Mutating a minibinder against a Campylobacter Mrr domain protein

The binder covers a largely hydrophobic stretch of beta strands on its target, bordered by loops, a short helix and several basic side chains. The target is a type IV restriction endonuclease Mrr domain-containing protein from Campylobacter, possibly just one domain of it. All structures and binding outcomes here come from computation, not measurement.

Target sequence: MELFIKACGLENFGLNLQTAKVYKEYKNIDIYITDGTKHIILENKINAGDQEAQIKRYIENIQEENNGEADICVLFLSKQGREPSDYSLSELKIEGYKILDISSNEIAKFRAISYKK

Starting binder, 92 residues: NDEGLTPEEREEKRQRLRARVAVQMIEVIIEADEKDFTADEIFESMKRRVDGLPVTDEQRAELDKLVERAKAEDNAEEAFKVLSEFLDFLNQ

Predicted structure:
Amino acid sequence: MELFIKACGLENFGLNLQTAKVYKEYKNIDIYITDGTKHIILENKINAGDQEAQIKRYIENIQEENNGEADICVLFLSKQGREPSDYSLSELKIEGYKILDISSNEIAKFRAISYKK
Amino acid sequence: NDEGLTPEEREEKRQRLRARVAVQMIEVIIEADEKDFTADEIFESMKRRVDGLPVTDEQRAELDKLVERAKAEDNAEEAFKVLSEFLDFLNQ
């Protein structure tokens, strides 16, 4: 088992590196990694703006494909570490390291990631 | 070294390598954010991970080419591109 997300409450996410598959641009997701149970969405917004309902669609598509049983982590990369806008989140909201639905249920783990040149 | 592997075993090895590369890309990104890395530190973190990858001679030659290009550009985005472009190479 590979630990690679630890400082933001995502410690022990538990992706199985021996069985994981990696997709680029799968249903428009920049990088998507899954072992069938754990699902990682990496969205790279270093030089890009948000798209309408983008993060919502990613989560919904993965849950639909997995009968609502997907354990999802969203990593959102930008230069300054900004969060996705309401335009991308639609009715979802971010609280700390979680994405919540309208009923405030956690539907994914979340981390905004920055890097500086 | 792929000597003695069936086509299915080679494919499994390639997919595991792709997964490891993708995870290392995420680890570089997260480490850089947590430790407030400069572009040079991001490059060194990427290079350390690349040097440890269990790759064939052909794959190593491609990584060396990508690493040299990233070194010449001296910015964080180019360091991330090394791993992203190597993922593309492994998909061929």
């Amino acid at each position: 088992m590979e630990l690679f997300i630890k400082a933001c409450g995502l410690e022990n996410f538990g992706l199985n590196l021996q069985t994981a598959k990696v997709y680029k641009e799968y249903k428009n997701i920049d990088i998507y990694i899954t072992d069938g149970t754990k699902h990682i969405i990496l969205e790279n917004k270093i030089n890009a703006g948000d798209q309408e309902a983008q993060i919502k669609r990613y989560i919904e598509n993965i849950q639909e494909e997995n009968n609502g049983e997907a354990d999802i982590c969203v990593l959102f990369l930008s230069k300054q570490g900004r969060e996705p806008s309401d335009y991308s989140l639609s009715e979802l909201k971010i609280e700390g390291y979680k994405i919540l639905d309208i009923s405030s249920n956690e539907i994914a783990k979340f981390r905004a990631i920055s890097y500086k040149k | 070294n792929d000597e003695g592997l069936t086509p299915e075993e080679r494919e499994e090895k390639r997919q595991r390598l792709r997964a490891r590369v993708a995870v290392q890309m995420i680890e570089v990104i997260i480490e850089a954010d947590e430790k407030d890395f400069t572009a040079d530190e991001i490059f060194e973190s990427m290079k350390r991970r690349v040097d440890g990858l269990p790759v064939t001679d052909e794959q190593r030659a491609e990584l060396d080419k990508l690493v040299e290009r990233a070194k010449a550009e001296d910015n964080a985005e180019e360091a991330f591109k090394v791993l992203s472009e190597f993922l593309d190479f492994l998909n061929q």

The binder's first helix lies along target V22, I31, I33, L75 and I113 and ends near target R111. Its fourth helix reaches target K24 and Y115. Each variant is made from, and compared with, the baseline, meaning the best design so far.

E34→D shortens an acid late in the first helix that rests against target R111 and forms a salt bridge with it. The variant is predicted to bind more tightly and becomes the baseline. D34 keeps the bridge without the packing, and binder E77 gains contact with target I46. The shorter side chain may hold the charge pair with less flexibility.

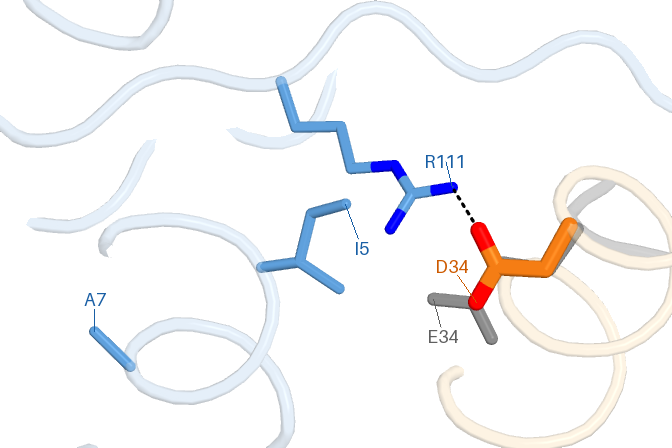
E34→D beside target I5, A7 and R111, with the old side chain gray, the new one orange and target residues blue. The close-ups each come from a single predicted structure, whose polar contacts are dashed; the text goes by what most predictions agree on, which may be fewer bonds.

I26→W enlarges a first-helix residue that sits against target L10 and L75. This underperforms in silico and is dropped. The indole reaches target L42, L75, L77 and I113, but leaves L10, and binder I29 loses its packing on L77. Despite its wider reach, the ring probably crowds the neighboring helix surface.

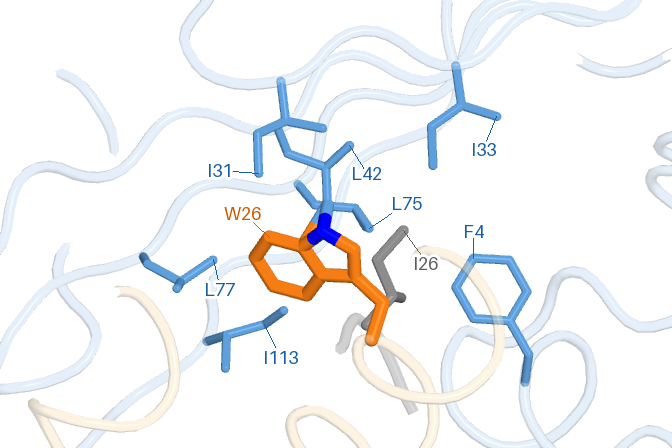
I26→W among target L42, L75, L77 and I113.

One turn along, I29→R replaces a side chain nestled against target L77 and I113. The mutation is predicted to be severely damaging. No reliable binding pose emerges, plausibly because a charge is costly to bury among these hydrocarbon groups.

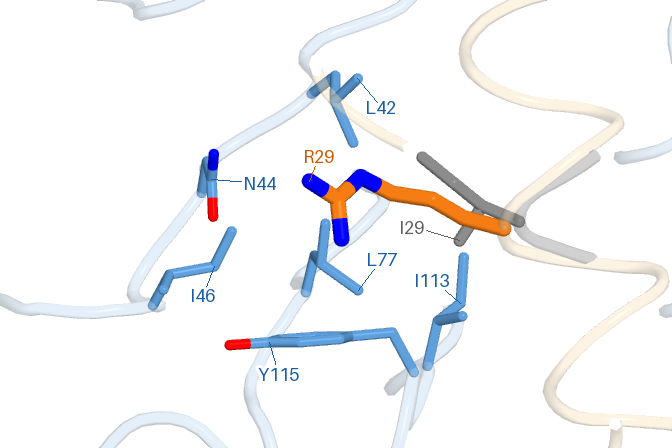
I29→R laid onto the baseline pose, near target L77, I113 and Y115.

I26→R puts arginine where isoleucine meets target L10 and L75. Predicted binding is far weaker, and the baseline stays. The complex has no dependable arrangement. Together with the tryptophan result, this suggests a site suited to a moderately sized, nonpolar side chain.

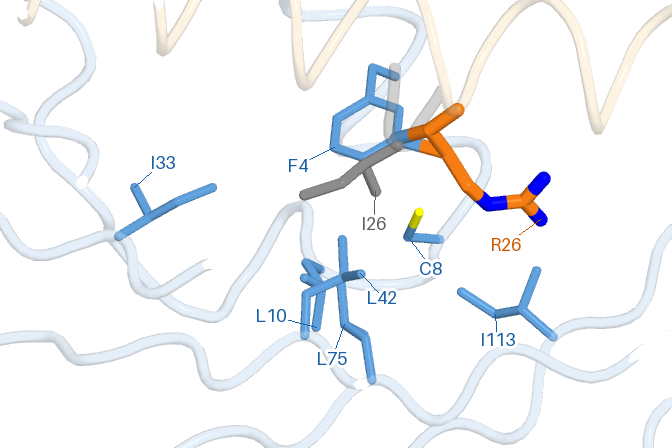
I26→R near target L10, L42 and L75.

R20→M changes a first-helix arginine that has no lasting contact with the target. It outperforms the baseline in silico and is carried forward. M20 only grazes target L17, while binder F80 gains contact with target D30 and some packing by binder R18, I26 and I29 is lost. Removing a charge near a leucine may help, but the contacts offer no clear explanation.

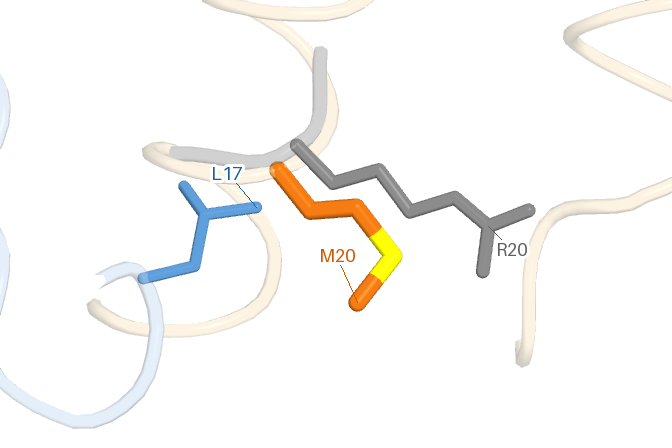
R20→M beside target L17.

Earlier in that helix, Q15→W replaces a glutamine that lightly brushes target A20, K21 and V22. The variant is predicted to bind much more weakly and is set aside. It yields no trustworthy pose, perhaps because this edge of the interface lacks room for an indole.

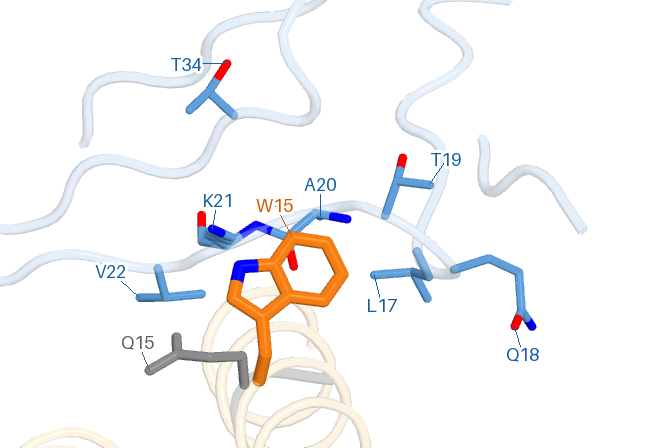
Q15→W laid onto the baseline pose, near target A20, K21 and V22.

Q15→A trims the same glutamine, with its light contacts to target A20, K21 and V22, down to a methyl group. In silico it underperforms, though by less than tryptophan. Alanine still skims A20 and K21 but misses V22, and binder A19 loses its packing on A20. New backbone hydrogen bonds from binder R16 to target L17 and Q18 apparently do not compensate. Glutamine may offer useful reach without much bulk.

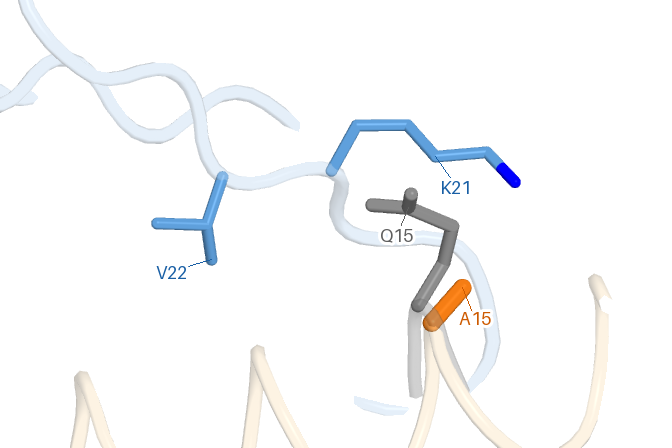
Q15→A beside target K21 and V22.

I30→M alters a first-helix residue in loose contact with target I5, A7, L75, R111 and I113. The mutation is predicted to be advantageous and joins the baseline. M30 lies against R111 and makes a backbone hydrogen bond with it. An unbranched, flexible side chain likely fits along the arginine better than isoleucine does.

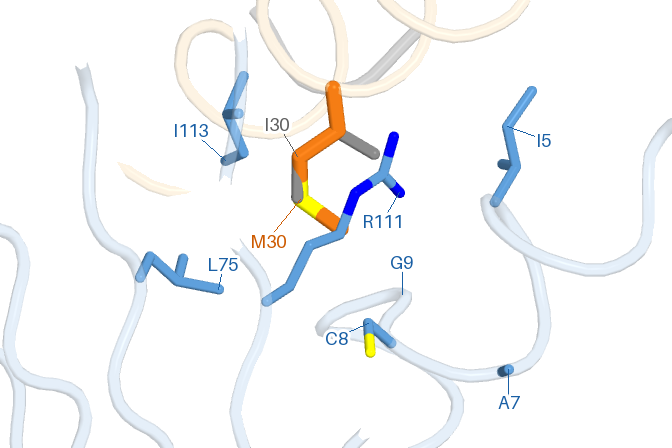
I30→M near target I5, L75, R111 and I113.

In the second helix, I42→L swaps a residue with no steady target contact for its isomer. This is predicted to be tolerated, with no clear gain, so I42 stays. Leucine is equally detached, although binder D33 picks up a hydrogen bond to the backbone of target S114. A conservative change away from the interface probably matters little.

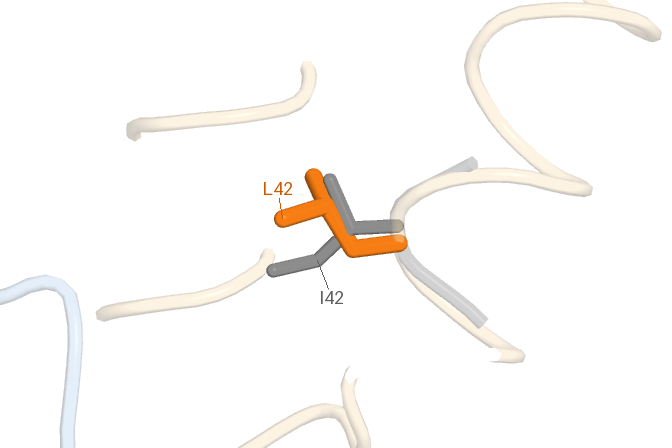
I42→L, with no target residue close enough to draw.

F37→M removes an aromatic ring from the loop after the first helix, where it just reaches target K117. The variant underperforms badly in silico and is discarded. Methionine brushes target K116 instead, packing shifts along the first helix, and the M30 backbone bond to target R111 disappears. Such slight direct contact hardly explains the loss, so the ring may support the binder's own structure.

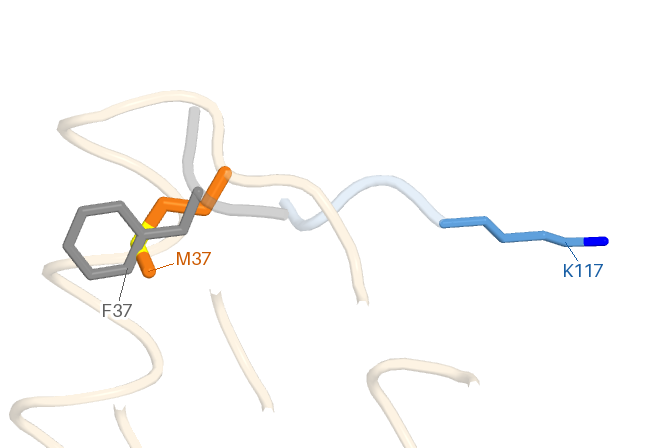
F37→M beside target K117.

D33→A strips away a first-helix acid that forms a salt bridge with target R111 and lies against I113 and S114. Much weaker binding is predicted, and D33 is kept. The variant has no credible docked pose, which suggests that the aspartate anchors this end of the helix.

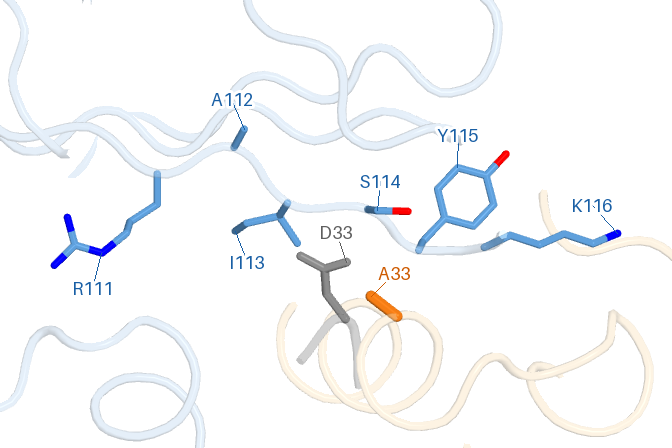
D33→A near target R111, I113 and S114.

I29→L reshapes a side chain that, in the current baseline, only lightly meets target L77 and I113. Predicted binding is essentially unchanged, and isoleucine remains. Leucine settles against target L77 and Y115. Given the arginine result, nonpolar character seems to matter more here than the exact branching.

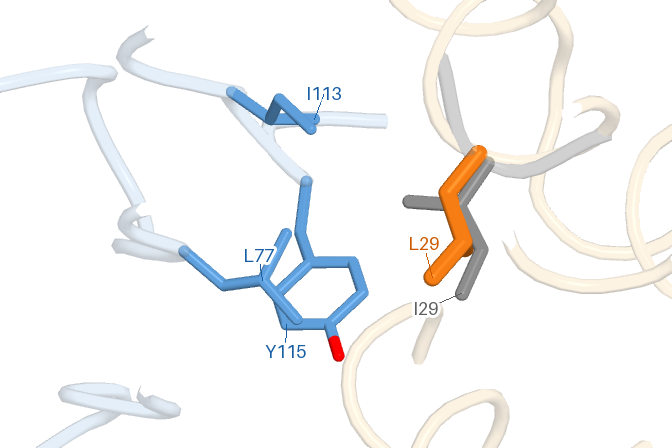
I29→L among target L77, I113 and Y115.

In the fourth helix, L83→E places an acid where leucine rests on target I31. The variant is predicted to bind more weakly and is not kept. Glutamate still contacts I31, but binder V23 loses target L10 as packing rearranges elsewhere. A carboxylate beside isoleucine probably gives up water without finding a polar partner.

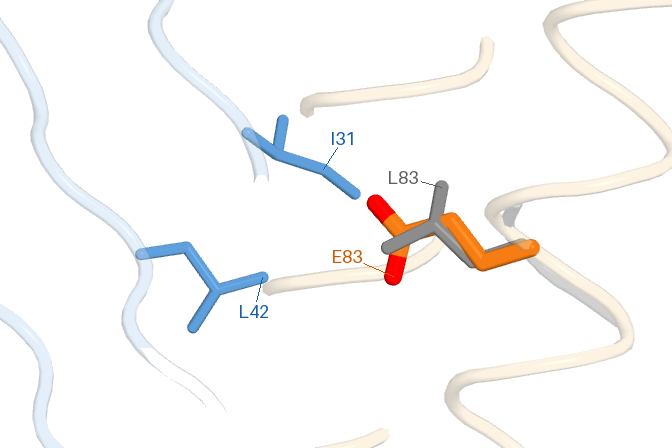
L83→E beside target I31 and L42.

R18→M replaces a first-helix arginine that hydrogen bonds to the backbone of target V22. The change is predicted to be highly damaging, so R18 stays. Methionine packs against V22 but cannot donate that bond, and the M30 backbone bond and the contact of binder F80 with target D30 also go. The arginine's hydrogen bond may hold the helix in register.

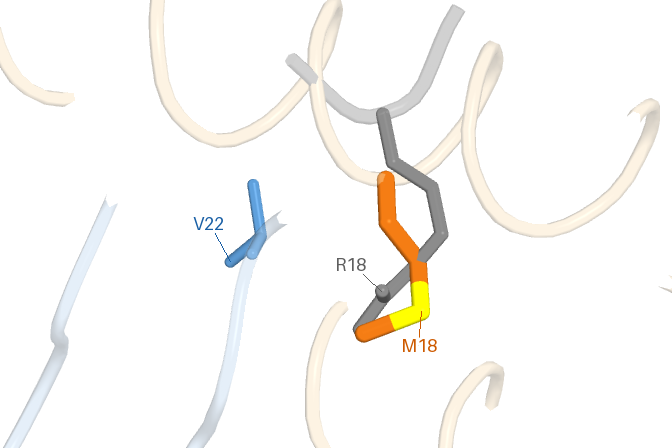
R18→M beside target V22.

D36→S removes a loop acid that forms a salt bridge with target K117. It performs about as well as the baseline in silico and is not adopted. Serine makes no persistent target contact, while binder D33 gains a hydrogen bond to the backbone of target S114. The peripheral bridge may contribute little, or the new bond may offset its loss.

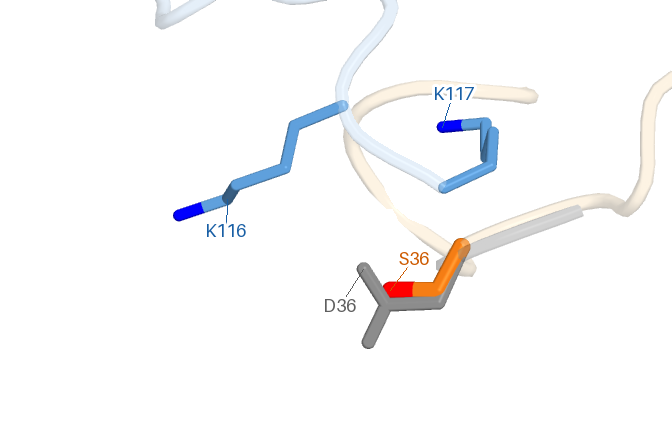
D36→S near target K116 and K117.

D33→E lengthens the acid that pairs with target R111 and touches I113 and S114. This variant is predicted to bind far more weakly and is dropped. Glutamate retains only the I113 contact, and both the salt bridge and the M30 backbone bond to R111 vanish. Read alongside alanine, this implies that the site needs a carboxylate at aspartate's reach.

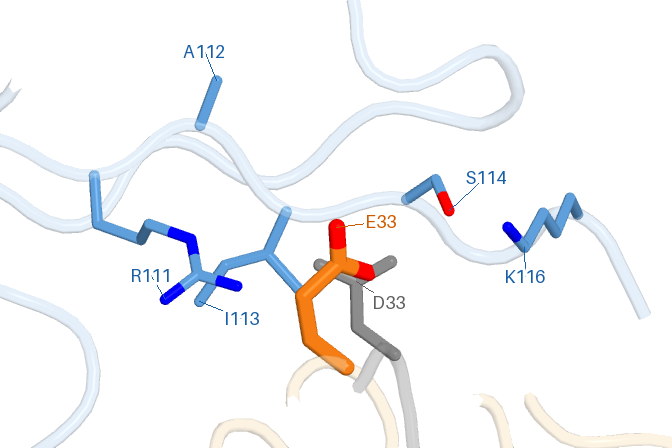
D33→E near target R111, I113 and S114.

D34→Q exchanges the neighboring acid, also bridged to target R111, for a longer neutral amide. It underperforms by a wide margin in silico, leaving the baseline unchanged. Glutamine merely grazes target A7, the M30 backbone bond is lost, and binder V23 and I26 leave target L10. Since glutamate has a similar length and does form the bridge, the missing charge is the likelier cause.

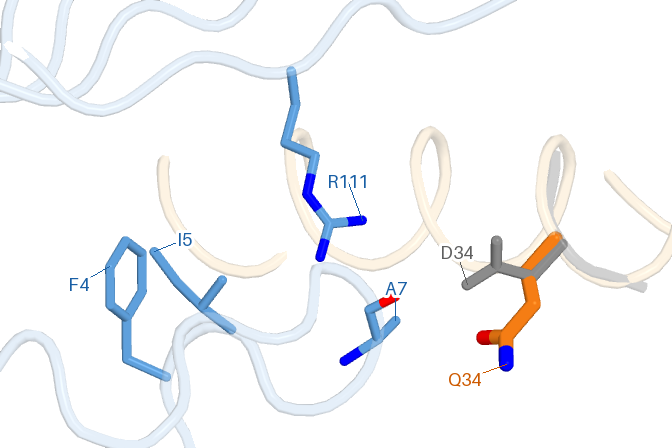
D34→Q near target A7 and R111.

The best design carries R20→M/I30→M/E34→D. It is predicted to bind far more tightly than the starting design, with a confidently modelled interface.

Final sequence: NDEGLTPEEREEKRQRLRAMVAVQMIEVIMEADDKDFTADEIFESMKRRVDGLPVTDEQRAELDKLVERAKAEDNAEEAFKVLSEFLDFLNQ

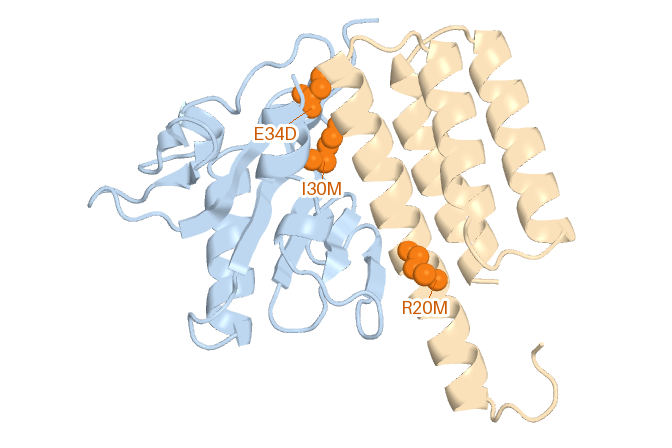
The final complex, with the target pale blue, the binder pale orange and the side chains that differ from the start as orange spheres.

The predictions favor a binder that gathers around target R111, with aspartates at binder positions 33 and 34 and methionine at 30. Over the hydrophobic surface they favor mid-sized aliphatic residues: isoleucine at 26 against target L10 and L42, isoleucine or leucine at 29 near target L77, and leucine at 83 against target I31. Arginine at binder position 18 supplies a hydrogen bond to the backbone of target V22. Glutamine at 15, methionine at 20 and phenylalanine at 37 are also preferred, for less certain reasons, whereas the acid at 36 appears dispensable. In the model, binder E77, F80, S84 and D88 complete the interface around target K79, I31 and K24, though none is tested by mutation.

The predictions argue against charges at binder positions 26, 29 and 83, tryptophan at 15 or 26, and methionine at 18 or 37. They also disfavor shrinking position 15 to alanine, changing the length of D33, or neutralizing either acid beside target R111.